# Reshaping a nanobody interface on a YCII-related domain

A methionine on a helix of the target meets an unusual part of this nanobody: its framework. In the starting design, a framework tyrosine and leucine lie against it, while the binding loops (CDRs) reach neighboring greasy and charged side chains. The target is a YCII-related domain-containing protein from Coemansia.

Target sequence: MSAEAASPPSSAADDVPKKTFVVIVSDFKDAEALNRRLSVRQMHLAEATNRRKKGSLVSGGAILDSHDDGKMVGSALVMRADSKEQIIEMLMSDPYTMGKAWDLDTVQIYPYVEADF

Starting nanobody: EVQLVESGGGLVQPGGSLRLSCAASGRTSGIRAEGWYRQAPGKGRELVAGISVLFGTTGYADSVKGRFTISRDNAKNTLYLQMNSLRPEDTAVYYCAFKKFLPEGSPKLYTEYWGQGTLVTVSS

Here is the predicted structure of the unmutated complex.
């Protein structure tokens, strides 16, 4: 008798772990870029909240050009998706991209693992 | 190349409704993000609503949330904006814009296309 032919599916076969990425993107450099960022910030935060609930956004924040009254000049995010391509597609539809705050030609996306401490 | 044609604008009384359409034609494969923007006289263009083609998620400016609904018809390559409970401050030229993903190796991640705009006037 072959007891080793195949284990019953004991794992959720559709439960492939998502991949984690760190994402760094700069805003456009023109004088109006900050105003455009501010104009869509509430849309962006609403989308960020939805992504956090769904598990595709772990953390995020604005990059400043200084700690002393610095202006927002970009974003750093920790995101989860099945692939880097899905990360790029989420960024393309983000209000900061659609509102011309983020310059996605600057984007840097790296595989990432959180330290457990 | 992608060409976008908006339609459905017009004059409407406060509280009324309009449905804007944005029909896309040409090389539409690779479109990933679609949005409606508006520009009132003397103001900059603002994002009103956006939709992710792949994920189907939508986002709205606070000023229109609950009144406007963005949707798309994949078969017709058409983006819609259903505008209900219109107010005089919704008066603007409305534009659609699509972002198209470029092939690997391209110097840019995406390109975008804009329609010519359709005027919405909300007035008594």
């Amino acid at each position: 008798m072959s007891a080793e032919a195949a284990s019953p599916p004991s794992s959720a076969a559709d439960d492939v772990p998502k991949k984690t990425f760190v994402v760094i993107v700069s805003d456009f450099k023109d004088a109006e870029a900050l105003n455009r960022r501010l104009s869509v910030r509430q849309m962006h935060l609403a989308e960020a909240t939805n992504r956090r609930k769904k598990g595709s956004l772990v953390s995020g924040g604005a990059i400043l050009d200084s700690h002393d009254d610095g202006k927002m000049v970009g974003s750093a995010l920790v995101m989860r998706a099945d692939s880097k391509e899905q990360i790029i597609e989420m960024l393309m539809s983000d209000p900061y991209t659609m509102g011309k705050a983020w310059d996605l030609d600057t984007v840097q996306i790296y595989p990432y693992v959180e330290a457990d401490f | 190349e992608v060409q976008l044609v908006e339609s459905g604008g017009g004059l409407v009384q406060p509280g009324g409704s309009l449905r804007l359409s944005c029909a896309a034609s040409g090389r539409t494969s690779g479109i990933r993000a679609e949005g409606w923007y508006r520009q009132a006289p003397g103001k900059g263009r603002e994002l009103v609503a956006g939709i992710s083609v792949l994920f189907g998620t939508t986002g709205y400016a606070d000023s229109v949330k609950g009144r406007f609904t963005i949707s798309r018809d994949n078969a017709k390559n058409t983006l819609y904006l259903q505008m209900n409970s219109l107010r005089p401050e919704d008066t603007a030229v409305y534009y659609c814009a699509f972002k198209k993903f470029l092939p690997e190796g391209s110097p840019k991640l995406y390109t975008e296309y804009w329609g010519q705009g359709t005027l919405v006037t909300v007035s008594s």

All structures here are models, and every effect on binding is predicted from them rather than measured. Numbering runs sequentially along each chain, without an antibody scheme. Replacements are always in the binder, and each variant is compared with the parent sequence, the best design up to that point.

## CDR1 and the acidic edge

If the binder takes on Arg32His, its engagement with the target will likely be impaired. Arg32, in CDR1, lies against the target's Glu89 and Met92 and forms a salt bridge with Glu89. Histidine keeps both neighbors but loses the bridge, while the binder's Phe101 gains contact with Glu89. The lost charge pair may contribute, though the penalty could be particular to histidine or to this parent. Arginine stays.

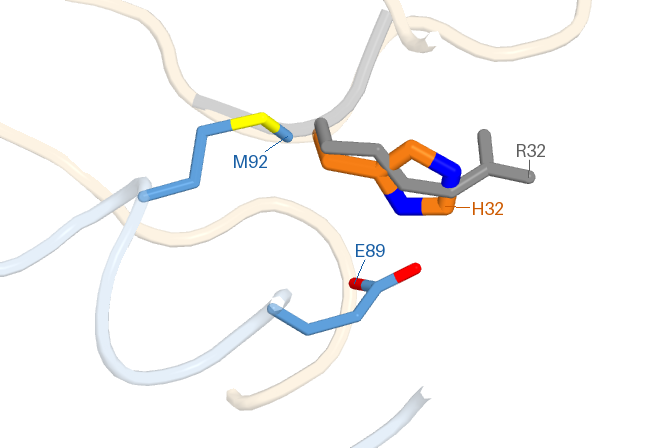
Arg32His beside the target's Glu89 and Met92, with the old side chain in gray, the new one in orange and target residues in blue. Dashes in these pictures mark polar contacts in a single prediction; only those that persist from model to model count as bonds in the text.

## The hydrophobic patches

Gly50Leu is predicted to improve binding. With no side chain, Gly50 in CDR2 only grazes the target's Met98, the methionine that meets the framework. Leucine reaches the target's Met43, Pro95 and Met98, and the binder's Ala33 also comes into contact with Met98. The likely explanation is that leucine fills an empty space among nonpolar side chains and shields them from water. Gly50Leu enters the parent sequence.

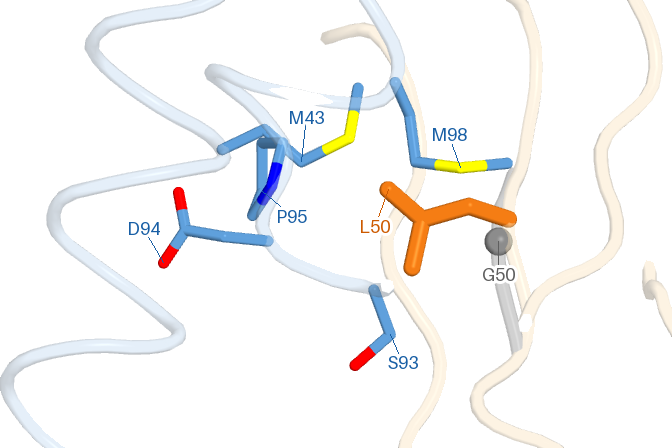
Gly50Leu with the target's Met43, Ser93, Asp94, Pro95 and Met98.

Introducing Phe101Leu into the binder increases its computed affinity for the target. In CDR3, Phe101 rests against the target's Ile88 and Met92, whereas leucine in this model keeps only Met92. The contacts do not explain the gain, although a smaller, more flexible side chain might settle more easily here. Phe101Leu is carried forward.

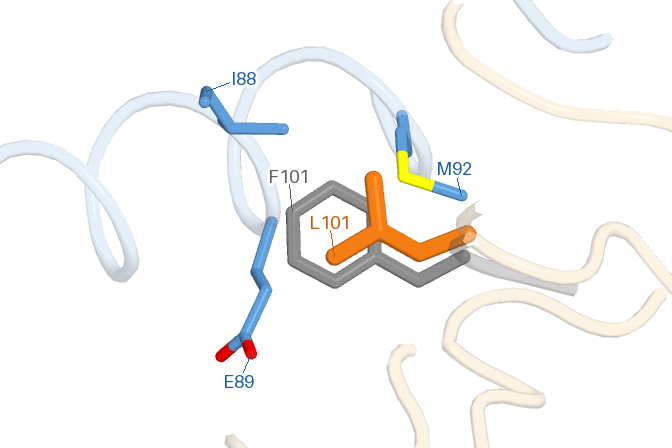
Phe101Leu with the target's Ile88, Glu89 and Met92.

## The rim along CDR2 and CDR3

Leu54Trp is expected to come out level with the parent sequence. Leu54, in CDR2, leans on the target's Glu89. Tryptophan keeps that contact, extends to the target's Gln86 and adds a backbone hydrogen bond to Glu89. These neighbors are polar, so a large ring may find little greasy surface to cover. Leucine is retained.

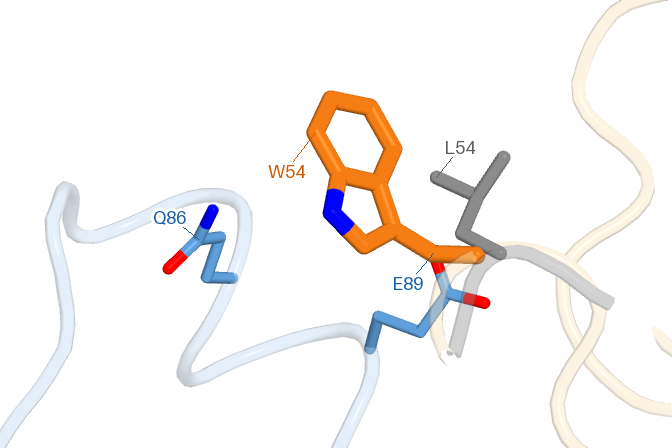
Leu54Trp with the target's Gln86 and Glu89.

Relative to the parent sequence, Tyr110Val makes an equivalent binder in the predictions. Tyr110, in CDR3, spans the target's Met92, Thr97 and Leu104. The shorter valine loses Thr97 but still meets the two hydrophobic residues, which suggests that they matter more than the threonine. The parent keeps tyrosine.

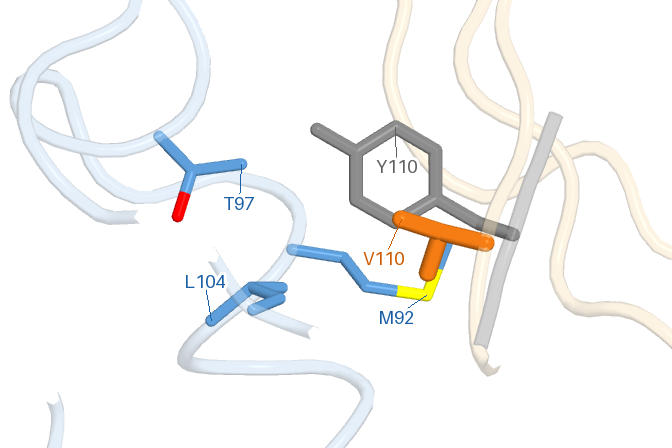
Tyr110Val with the target's Met92, Thr97 and Leu104.

With Lys99Gln, engagement with the target will likely be preserved. Lys99, in CDR3, lies along the target's Thr97 and Met98, while glutamine only brushes these and the target's Met92 and Lys100. Removing a positive charge near that target lysine might offset the looser fit. The replacement is not adopted.

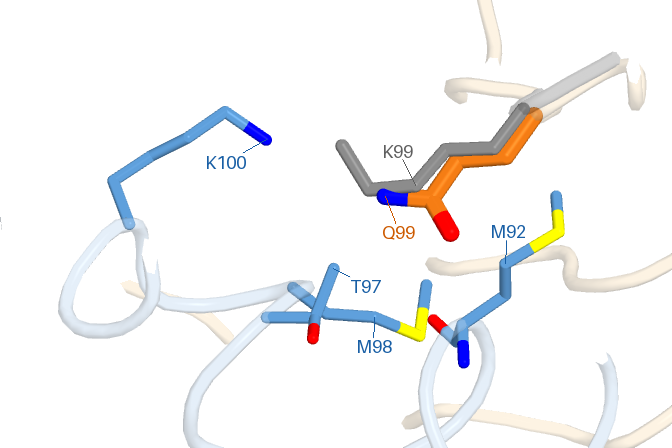
Lys99Gln with the target's Met92, Thr97, Met98 and Lys100.

Phe55Tyr has essentially no effect on predicted binding. Phe55, in CDR2, contacts the target's Glu89 and Met90. Tyrosine keeps only Met90, and its hydroxyl finds no hydrogen-bond partner on the target, so the added polarity appears to buy nothing. Phenylalanine remains.

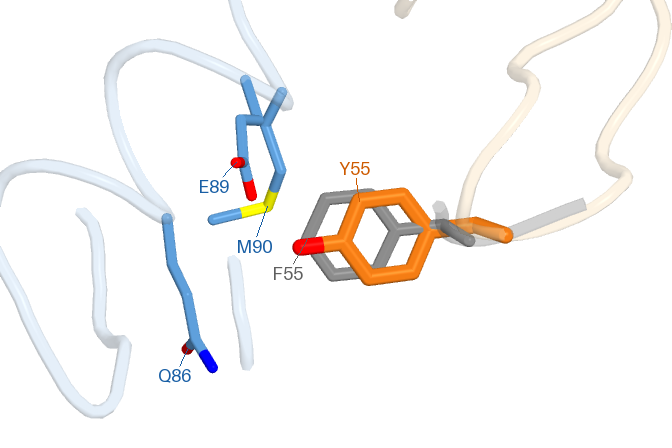
Phe55Tyr with the target's Gln86, Glu89 and Met90.

Introducing Tyr110Met leaves the modelled affinity about the same. Methionine is long and flexible enough to reach the target's Met92, Thr97 and Leu104, just as tyrosine does. Together with the valine result, this suggests that nonpolar cover is enough here and an aromatic ring is optional. The parent is unchanged.

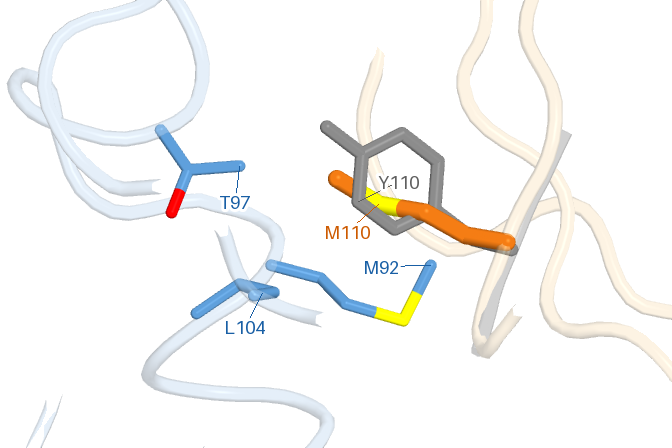
Tyr110Met with the target's Met92, Thr97 and Leu104.

Lys100Arg should come out level with the parent sequence in predicted binding. The binder's Lys100, in CDR3, makes only glancing contact with the target's Met92, and so does arginine. Exchanging positive side chains this far from the contact surface probably changes little that the target can sense. Lysine stays.

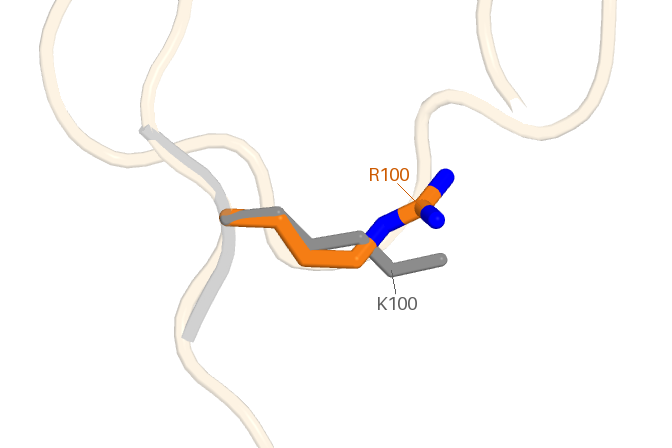
Lys100Arg, with no target residue close enough to be drawn.

## CDR3 and the surface around the target's Asp105

Compared with the parent sequence, Lys99Leu + Lys108Arg + Leu109Phe is predicted to make a better binder. All three replacements lie in CDR3. Leu99 gives up the target's Thr97 but keeps Met98, placing an uncharged, greasy side chain beside it. Arg108 preserves the contact and salt bridge that lysine made with the target's Asp105. Phe109 retains leucine's contacts with the target's Ile88 and Leu104 and its backbone hydrogen bond to Asp105, and also reaches Met92 and Val107.

Over in CDR2, the binder's Ser52 gains a hydrogen bond to the target's Glu89, as do the backbones of Val53 and Leu54. Broader hydrophobic cover and these new bonds could both help, but no single replacement can be given the credit. All three join the parent sequence.

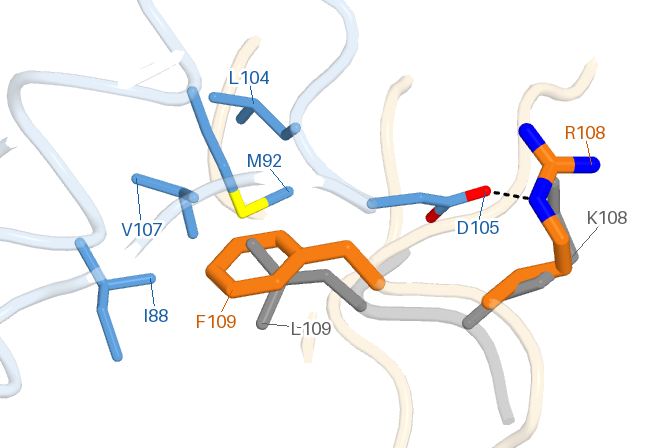
Leu109Phe and Lys108Arg with the target's Ile88, Met92, Leu104, Asp105 and Val107.

If the binder takes on Arg108Thr, its engagement is expected to hold steady. Threonine still touches the target's Asp105 but cannot form arginine's salt bridge. That bridge seems to add little, perhaps because water competes well for charges at the edge of an interface. Arginine is kept.

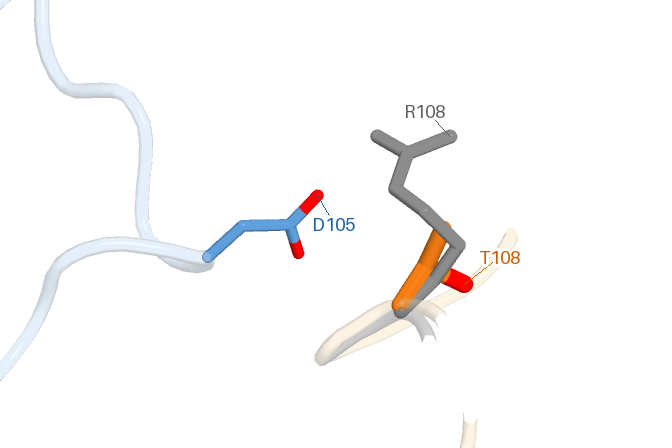
Arg108Thr with the target's Asp105.

## Around the target's Glu89 and Met98

Arg32Lys + Phe55Leu + Leu101Arg makes no appreciable difference to computed binding. In the current parent, Arg32 forms salt bridges with the target's Glu85 and Glu89 and also touches Met92; lysine keeps only Met92. Leu55 holds on to the target's Gln86 and Glu89, loses Met90 and adds a backbone hydrogen bond to Glu89. Arg101 lies against the target's Ile88 and Met92, as Leu101 now does, presumably using the nonpolar stem of its side chain.

The binder's Ser52 trades its hydrogen bond to Glu89 for simple contact, and Leu50 gains the target's Ser93. Gains and losses may cancel, and none of the replacements is kept.

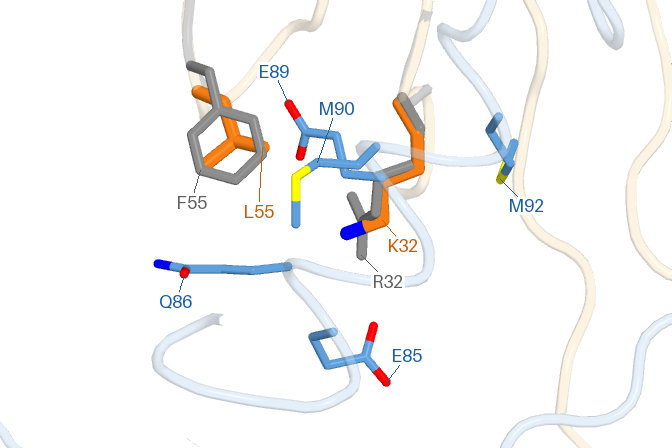
Phe55Leu and Arg32Lys with the target's Glu85, Gln86, Glu89, Met90 and Met92.

Introducing Phe55Leu alone leaves the predicted affinity much as it is. Leucine again loses the target's Met90, keeps Gln86 and Glu89, and gains the backbone bond to Glu89. The binder's Ala33 picks up the target's Met92 and Ser52 lies closer against Glu89, while Arg32 loses its bridge to that glutamate. The ring at position 55 thus appears dispensable, but with no gain the parent stands.

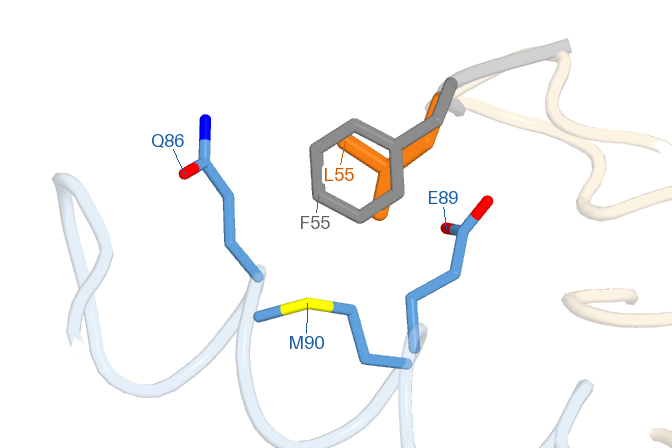
Phe55Leu with the target's Gln86, Glu89 and Met90.

Leu50Phe + Phe55Ile + Leu99Glu is predicted to fall far behind the parent sequence. Phe50 meets the same target residues as leucine, Met43, Pro95 and Met98, but with greater bulk. Ile55 makes no lasting contact where phenylalanine reached the target's Gln86, Glu89 and Met90. Glu99 leaves the target's Met98 for Met92, bringing a negative charge to a greasy surface.

The hydrogen bonds from the binder's Ser52, Val53 and Leu54 to Glu89 vanish, although Leu101 gains contact with the target's Glu85 and Glu89. Crowding at position 50, lost contact at 55 and a poorly solvated charge at 99 are all plausible causes that this variant cannot separate. It is set aside.

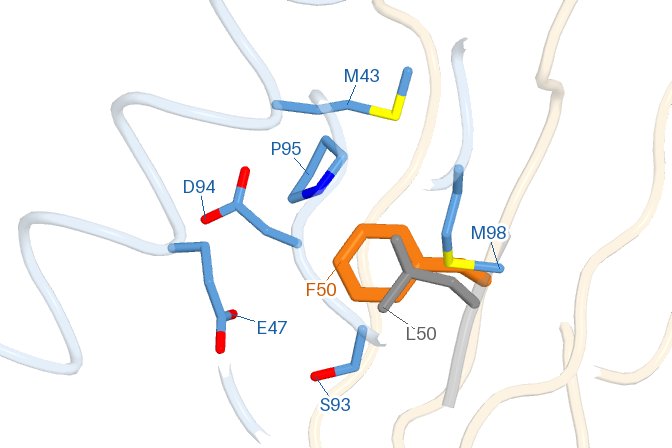
Leu50Phe with the target's Met43, Glu47, Ser93, Asp94, Pro95 and Met98.

Relative to the parent sequence, Leu50Val + Leu101Pro + Tyr110His makes a poorer binder in the models. Val50 keeps the target's Met98 but falls short of Met43 and Pro95. Pro101 keeps the target's Met92, loses Ile88 and restricts the loop's backbone. His110 loses the target's Thr97 and sets a more polar ring against Met92 and Leu104.

A new salt bridge between the binder's Glu104 and the target's Lys84 does not make up the difference. Thinner hydrophobic cover is a reasonable explanation, though the blame cannot be assigned to one position. The parent is retained.

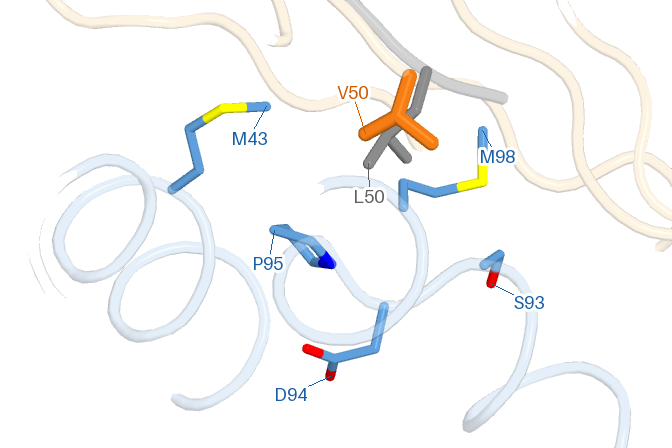
Leu50Val with the target's Met43, Ser93, Asp94, Pro95 and Met98.

## CDR1 beside the target's glutamates

With Arg32Thr, engagement with the target will likely be maintained. Threonine still touches the target's Glu89 and Met92 but loses arginine's bridges to Glu85 and Glu89. The hydrogen bonds from the binder's Ser52, Val53 and Leu54 to Glu89 also disappear. The contacts do not explain why this costs so little, but they suggest that these polar links are optional in this parent. Arginine stays.

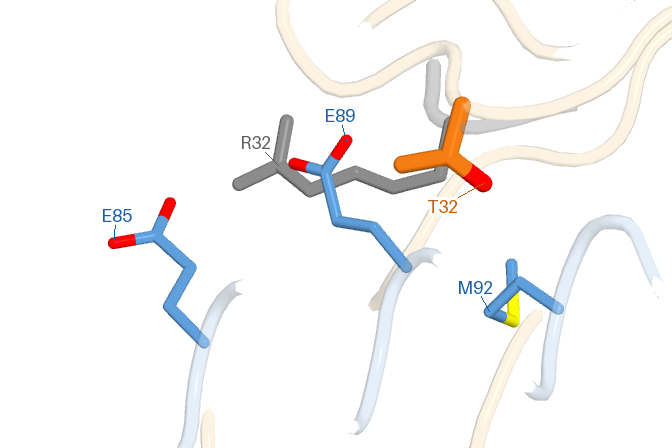
Arg32Thr with the target's Glu85, Glu89 and Met92.

Arg32Ile has no clear effect on predicted binding. Isoleucine likewise rests against the target's Glu89 and Met92 without the salt bridges, and the binder's Val53 loses its backbone bond to Glu89. Position 32 evidently can do without a positive charge here, so the earlier histidine penalty may reflect that ring's fit or the different parent. The replacement is not kept.

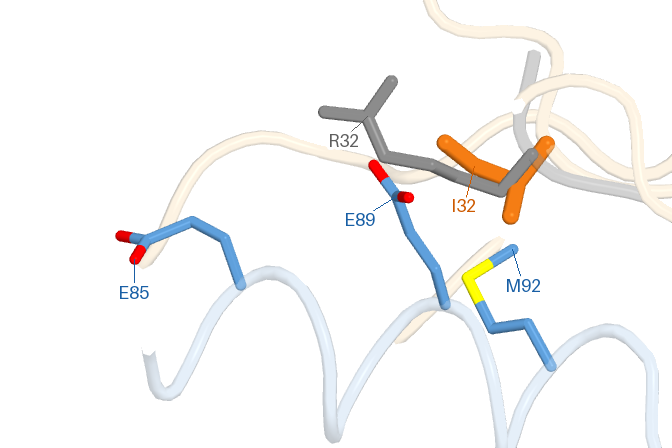
Arg32Ile with the target's Glu85, Glu89 and Met92.

## The assembled interface

The best design carries Gly50Leu + Lys99Leu + Phe101Leu + Lys108Arg + Leu109Phe. It is predicted to bind far better than the starting nanobody, and its interface is modelled with confidence.

Final sequence: EVQLVESGGGLVQPGGSLRLSCAASGRTSGIRAEGWYRQAPGKGRELVALISVLFGTTGYADSVKGRFTISRDNAKNTLYLQMNSLRPEDTAVYYCAFLKLLPEGSPRFYTEYWGQGTLVTVSS

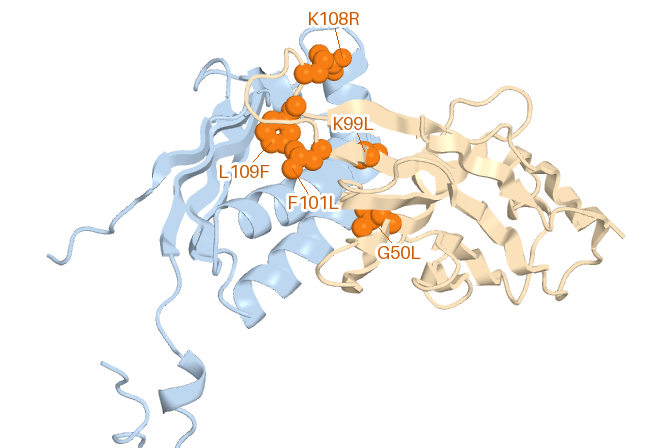
The whole final complex, with the target in pale blue, the binder in pale orange and side chains that differ from the start as orange spheres.

## What this target asks of a binder

The predictions favor nonpolar cover of two patches. The first, formed by the target's Val40, Met43, Pro95 and Met98, is met by the binder's Ala33, Tyr37, Leu47, Leu50 and Leu99, with Tyr37 also hydrogen-bonding to the Met98 backbone. Leucine at position 50 has the clearest support. The second, formed by the target's Ile88, Met92, Leu104 and Val107, suits leucine over phenylalanine at binder position 101 and tyrosine, methionine or valine at 110. Phe109 covers it broadly, although its benefit, like that of Leu99, is seen only in combination.

The rim appears more forgiving. CDR2 hydrogen-bonds to the target's Glu89, and the binder's Arg32, Arg108 and Glu112 pair with the target's Glu85 and Glu89, Asp105, and Lys100, respectively. Yet either arginine can give way to threonine with little predicted cost, and extra bulk at 54 or a hydroxyl at 55 brings no gain.

The predictions argue against glycine at binder position 50 and, in the starting design, histidine at 32. They also disfavor combinations that resize Leu50 while bringing a negative charge, a proline or a polar ring to the hydrophobic surface.